The target is a DUF695 domain-containing protein from Oceanospirillales, possibly a single domain of it. The binding site spans several β-strands and the helices and loops around them.

Target sequence: MLVNNRWVRASGSLQDKPISIQFREDWQLAMNSEKYSICVQIAWHASSIDDSTGFPGIAEQARIVEFTELLQTRLELGETAVLAMMITHDGINQWIIYSSDLEKLQAGLDTIPTNNGLYPIEVVADDDPEWNTFTQVYQRIQPEATV

The starting design is a 63-residue minibinder: MKEDKDLSKEDEEFLRLILIMFLIRRLKSKYYFPNDGNGKRKKSPSEEDKEKIIKRILKLLKN

This is the structural model for those sequences.
Amino acid sequence: MLVNNRWVRASGSLQDKPISIQFREDWQLAMNSEKYSICVQIAWHASSIDDSTGFPGIAEQARIVEFTELLQTRLELGETAVLAMMITHDGINQWIIYSSDLEKLQAGLDTIPTNNGLYPIEVVADDDPEWNTFTQVYQRIQPEATV
Amino acid sequence: MKEDKDLSKEDEEFLRLILIMFLIRRLKSKYYFPNDGNGKRKKSPSEEDKEKIIKRILKLLKN
Repeated sequence: MLVNNRWVRASGSLQDKPISIQFREDWQLAMNSEKYSICVQIAWHASSIDDSTGFPGIAEQARIVEFTELLQTRLELGETAVLAMMITHDGINQWIIYSSDLEKLQAGLDTIPTNNGLYPIEVVADDDPEWNTFTQVYQRIQPEATV
Repeated sequence: MKEDKDLSKEDEEFLRLILIMFLIRRLKSKYYFPNDGNGKRKKSPSEEDKEKIIKRILKLLKN
């Protein structure tokens, strides 16, 4: 695998609701390879939010973790995609994935059991060879970006 | 070892704008294909999907 499984986390508050962002520590290896020119964004709309935490309830969080593991095992094993960033705010969990092949990405997603509404996701994809979607967020959260 | 960062107020305001741009992108995307596990996909958001997206944009624009 071109990237390791180490993640950097940032957290804060947006409109009095918590926001959590995680990105892959060695994301530059994937970007610099120039293999991954398609930005794929997956959004999970939580059915409920735990008022005490501002995040999805424990059972739904467990499903989100399970889905995240399936994304990694089903999409990254063939090296046609890299999960680069995860964002959680106000009941929306978003995954930012960079892919070299939309057809292979879709085939991998089709192996994830969502046919009965188990994972309430939406998927969009756009060409992004310079990783602008990732870097727009990264520039706001990297530890040394704002000297 | 994982590193945590607390976001500044300025960074949070930029992230709000970025989240709005992500939602606008969903309205304008050429590729919109929800994964339902059967290989079936939508080519564009439905009118109901667009209404939900617009409501979320308005929520982020508030204050």

The binder's opening loop pairs with the target strand at R9 and S11, and its first strand pairs with target V123 and A125. Its first helix lies across the site, while its second reaches target Q15 and D90. Nothing here is measured in a lab: all structures and outcomes are computed.

## Step 1: L58->E

Binder L58, in the second helix, has no steady contact with the target. Provided L58->E is present, the binder's hold is predicted to tighten, and the change is kept. E58 makes no steady contact either. Elsewhere, binder D4, L7 and D11 settle against target R9, A10 and I141, respectively, so any benefit seems indirect.

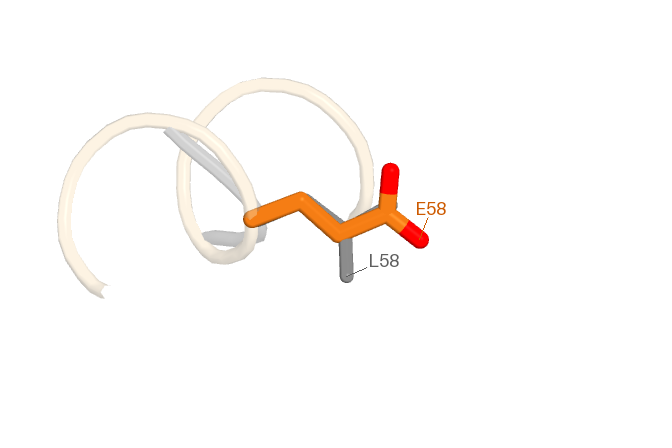
L58->E, with the old side chain gray and the new one orange; target residues, blue in close-ups, are too distant to appear. Dashes in these pictures mark polar contacts in a single prediction; only those that persist from model to model count as bonds in the text.

## Step 2: N35->Y and K52->R

Binder N35, in the first strand, pairs its backbone with target I121; K52, in the second helix, has no steady partner. Edited this way, the binder is expected to bind about as strongly as the best design so far, and neither change is kept. Y35 lies against target L109, D110 and I121, and R52 forms a salt bridge with target E122. Losing the backbone pairing may offset these additions.

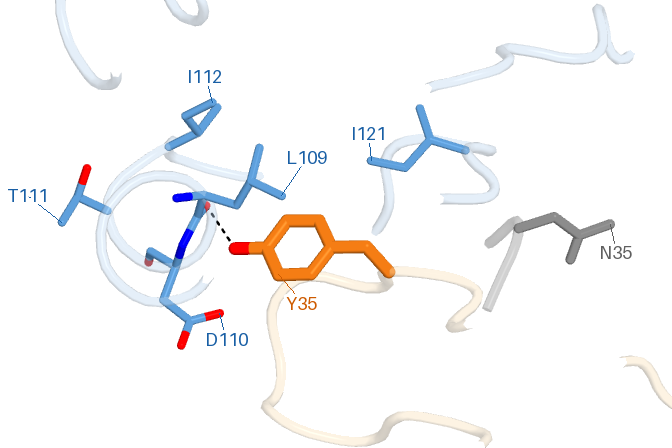
N35->Y near target L109, D110 and I121, with the old binder overlaid on the new pose.

## Step 3: K42->S

Binder K42 sits in the second strand without a lasting target contact. The prediction flags K42->S as probably making no difference to affinity, so it is dropped. Serine also finds no partner, consistent with a position outside the interface.

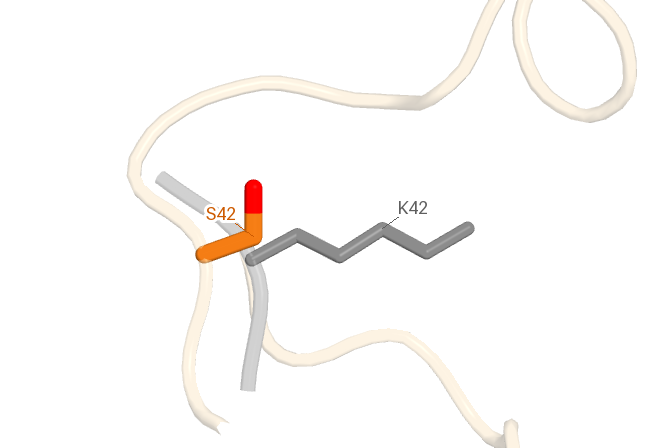
K42->S, with no target residue near enough to draw.

## Step 4: L7->F and I18->F

Binder L7, in the opening loop, nestles against target A10, S11, G12 and I141; I18, in the first helix, meets target Q136 and V137. The pair is a large predicted loss for binding and is discarded. No reliable bound arrangement emerges. Two aromatic rings may be too bulky here, but there are no trustworthy contacts to check.

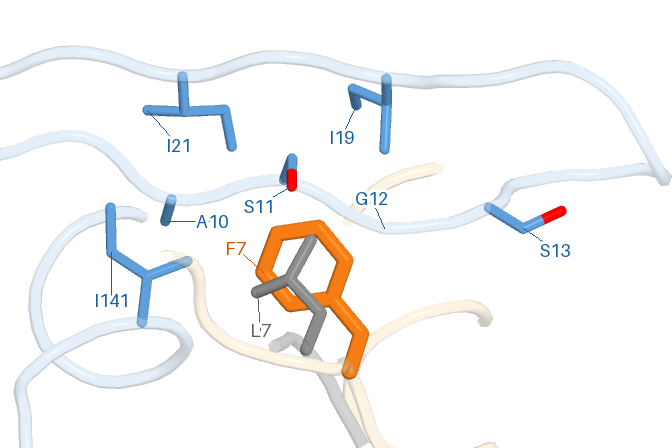
L7->F among target A10, S11, G12, I19, I21 and I141.

## Step 5: D4->N and R26->T

Binder D4, in the opening loop, rests on target R9. Binder R26, in the first helix, hydrogen-bonds to target Q94, pairs with the charge of E122 and touches V124. Following these changes, modelled binding is far weaker, and both are dropped. N4 only grazes target R9, and T26 retains just V124. Threonine lacks arginine's reach and charge, a plausible cause, though losing the negative charge beside target R9 may contribute.

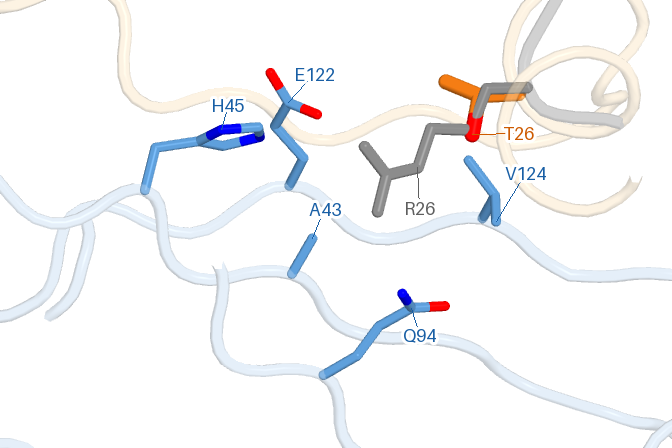
R26->T beside target Q94, E122 and V124.

## Step 6: K5->Q and L7->H

Binder K5 pairs its backbone with target R9 and S11, while L7 sits against target A10, G12 and I141. With both changes present, the hold is predicted to loosen, so neither stays. Both new residues lack steady target contacts. Polar histidine may suit leucine's largely nonpolar niche poorly, but the two effects cannot be separated.

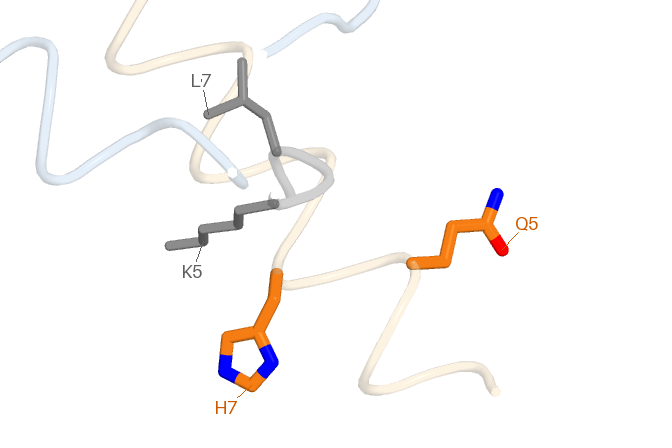
K5->Q and L7->H, with the old binder overlaid on the new pose and no target residue within drawing range.

## Step 7: L7->S and R25->T

Binder L7 occupies its niche by target I141, and R25, in the first helix, hydrogen-bonds to target T133. If edited this way, the binder is expected to bind far less strongly, and the pair is rejected. S7 loses steady contact, neighbouring K5 unpairs from target R9, and T25 merely brushes target Q41 and D126. Both replacements may be too short to reach the former partners.

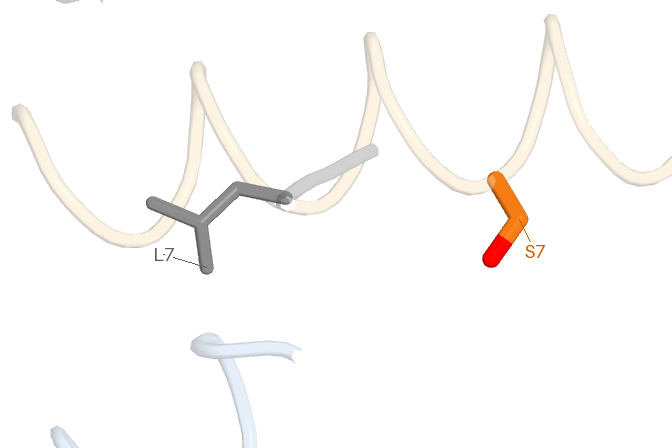
L7->S, with the old binder overlaid on the new pose and no target residue close enough to show.

## Step 8: P34->K and K52->R

Binder P34, in the first strand, scarcely reaches target I121, and K52 has no steady partner. The prediction flags a possible affinity gain, and both changes enter the best design so far. K34 lies against target E122, while R52 forms a salt bridge with it and hydrogen-bonds to target H45.

Positive charge should suit this acidic spot, and removing proline may let the strand adopt a better shape. K52->R brought no net gain alongside N35->Y in step 2, which hints at a role for position 34 without isolating it.

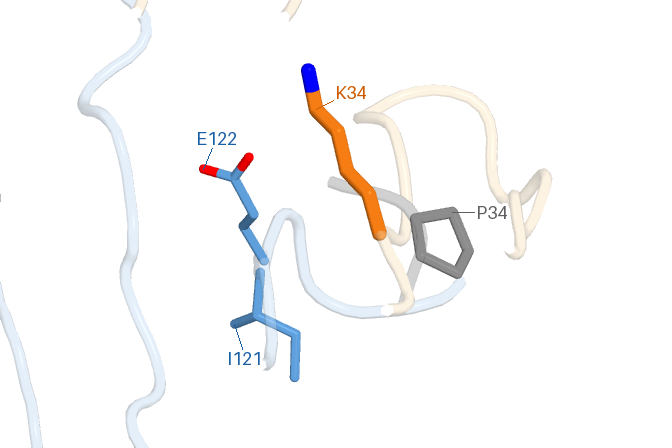
P34->K next to target I121 and E122.

## Step 9: L7->F and R25->Q

Binder L7 contacts target A10 through G12 and I141; binder R25 now hydrogen-bonds to target Q41 and T133. Together the changes are a computed loss for binding and are set aside. F7 additionally reaches target I19 and I21 but loses its backbone pairing with S11, and Q25 keeps only target Q41. The extra packing may not repay the lost hydrogen bonds.

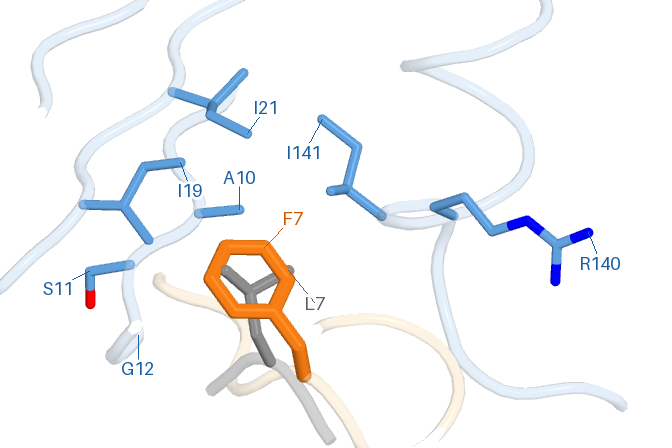
L7->F with target A10, S11, I19, I21 and I141.

## Step 10: G39->Y and L60->Y

Binder G39, in the second strand, skims target L118; L60, in the second helix, bonds through its backbone to target Q15. Following these changes, the binder is predicted to bind more weakly, and neither is kept. Y39 meets target T114 and I121, and Y60 adds a hydrogen bond to target H89. The opening loop loses contacts, however, so accommodating the rings may shift the binder.

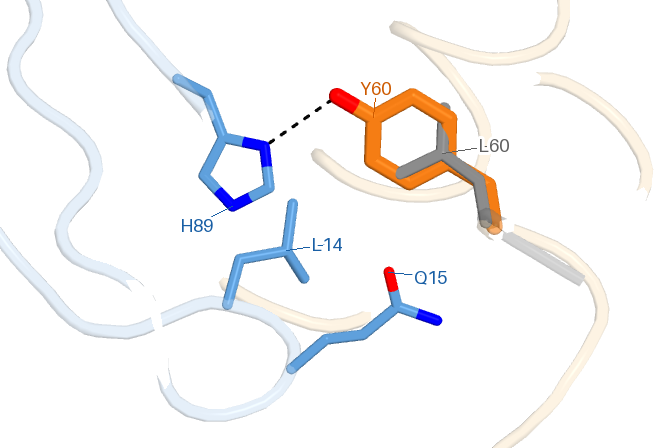
L60->Y near target L14, Q15 and H89.

## Step 11: F22->Y and K59->H

Binder F22, in the first helix, covers target Q41, I87, I96 and T133; K59, in the second, forms a salt bridge with target D90. With these changes in place, the modelled hold stays about the same, and they are not adopted. Y22 preserves most of the packing, while H59 gives up the salt bridge, suggesting that this charge pair is dispensable.

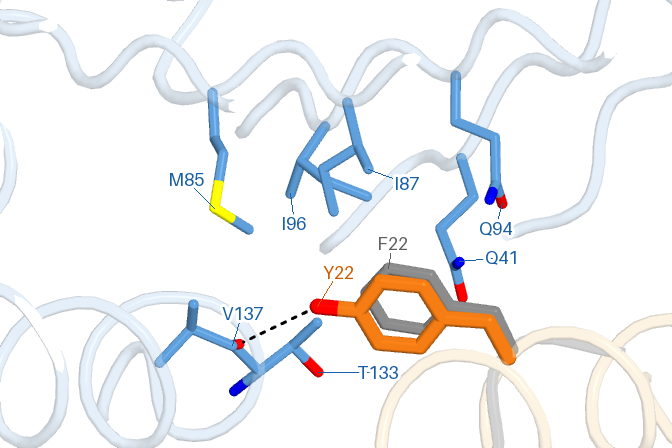
F22->Y amid target Q41, I87, I96 and T133.

## Step 12: S29->Y and L60->S

Binder S29, in the loop before the first strand, touches target V124 and hydrogen-bonds to A125 and D126. Binder L60 has its backbone bond to target Q15. So edited, the binder is expected to bind far less strongly, and both changes are dropped. Y29 loses both hydrogen bonds, while S60 keeps the backbone bond. Tyrosine may fit the turn poorly, or serine may destabilize the second helix.

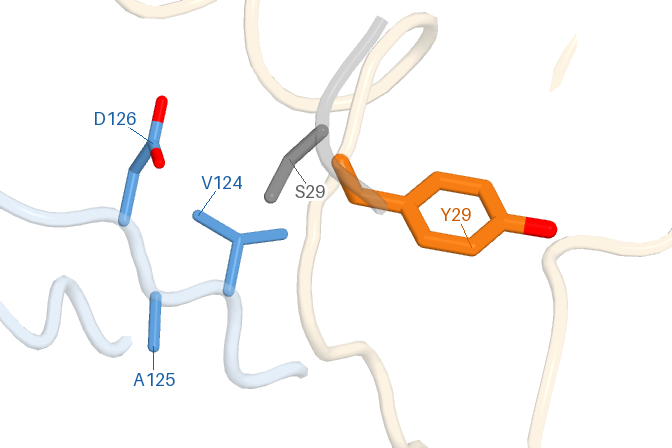
S29->Y beside target V124, A125 and D126.

## Step 13: D4->T and L60->V

Binder D4 now forms a salt bridge with target R9, and L60 still bonds to target Q15. The prediction flags a possible affinity loss, so the pair is left behind. T4 pairs its backbone with target R9, while binder K5 loses its pairing with R9 and S11, suggesting that the loop slips along the strand. V60 retains its bond, though valine's weaker preference for helices could also matter.

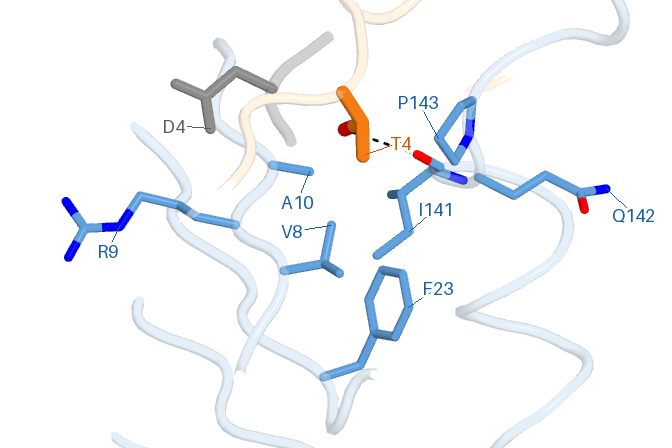
D4->T near target R9, I141 and P143, with the old binder overlaid on the new pose.

## Step 14: D11->I and S29->N

Binder D11, in the first helix, forms a salt bridge with target R140 and touches I141; binder S29 bonds to target A125 and D126. The combination is a predicted loss for binding and is not kept. I11 touches target R140 without a complementary charge, and N29 loses the bond to the target A125 backbone. Either missing polar interaction could account for the decline.

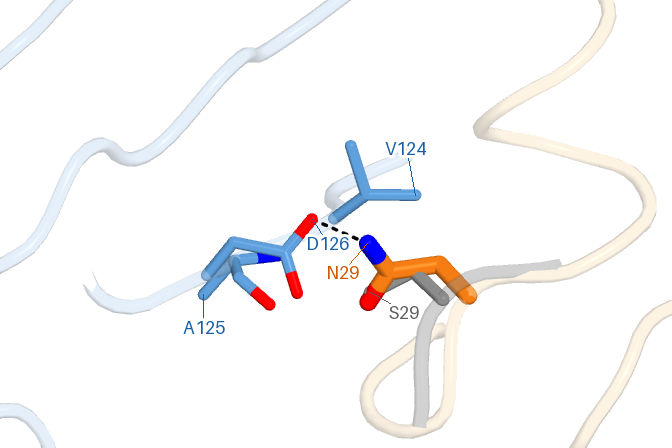
S29->N alongside target V124, A125 and D126.

## Step 15: N35->Y and G37->E

Binder N35 touches target L118 and bonds to the backbones of Y119 and I121; binder G37, in the following loop, has no steady contact. After these changes, the binder is predicted to bind more strongly, and both are kept. Y35 rests on target L109 and I121 and hydrogen-bonds to D110, while E37 only grazes target N116 and G117.

Tyrosine's ring and hydroxyl plausibly suit this mixed nonpolar and acidic patch. Yet it gave no net gain in step 2, so the benefit may depend on K34 or come from E37.

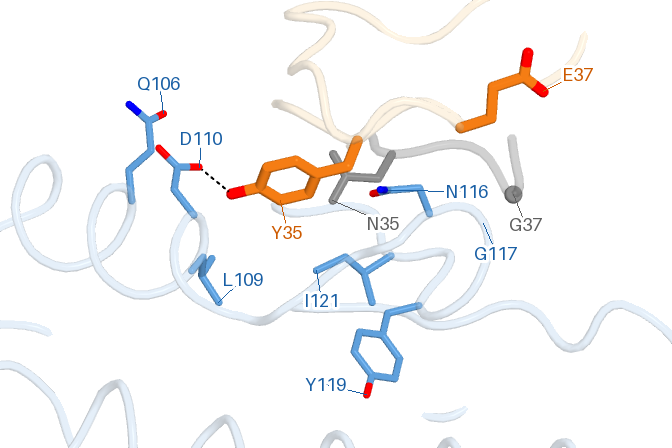
N35->Y and G37->E with target L109, D110, N116, G117 and I121.

## Step 16: K5->D and F22->L

Binder K5 pairs with target R9 and S11, and binder F22 covers target Q41, Q94, I96 and T133. Provided both changes are present, the hold is predicted to stay about level; the best design so far is unchanged. D5 has no steady contact and L22 makes only glancing ones. Small packing gains elsewhere do not clearly explain this tolerance.

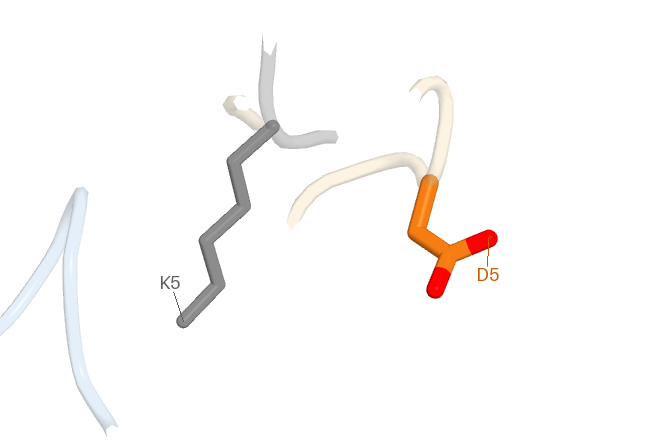
K5->D, with the old binder overlaid on the new pose and no target residue near enough to appear.

## What this target wants

The best design overall comes from step 15. It carries P34->K, N35->Y, G37->E, K52->R and L58->E, has a confidently modelled interface, and is predicted to bind far better than the start.

Final sequence: MKEDKDLSKEDEEFLRLILIMFLIRRLKSKYYFKYDENGKRKKSPSEEDKERIIKRIEKLLKN

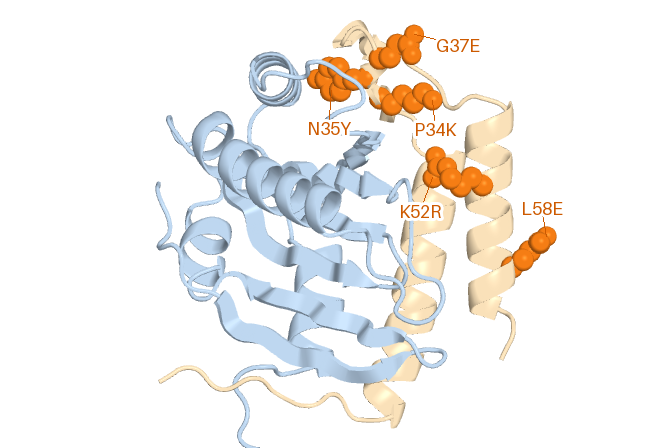
The final complex, with the target pale blue, the binder pale orange and side chains that differ from the start as orange spheres.

The predictions favor a binder strand paired with target V123 and A125 through aromatic Y31 and F33, with Y35 reaching target L109 and D110. They also favor long, positive side chains at binder positions 26, 34 and 52, around target H45, Q94 and E122. Glutamate at binder position 58 appears to help indirectly.

Elsewhere, the favored design keeps leucine at binder position 7 against target A10 and I141, acidic D11 opposite target R140, long R25 reaching target T133, and small, polar S29 beside target A125. The first helix supplies nonpolar packing through F14, L15, I18, L19 and F22, with some latitude at position 22.

The predictions argue against aromatic or polar replacements for binder L7, shortening R25 or R26, enlarging S29, and replacing L60. Each warning comes from paired changes, so individual blame remains uncertain. Extra contacts alone do not reliably improve predicted binding, especially when existing hydrogen bonds are lost along the way.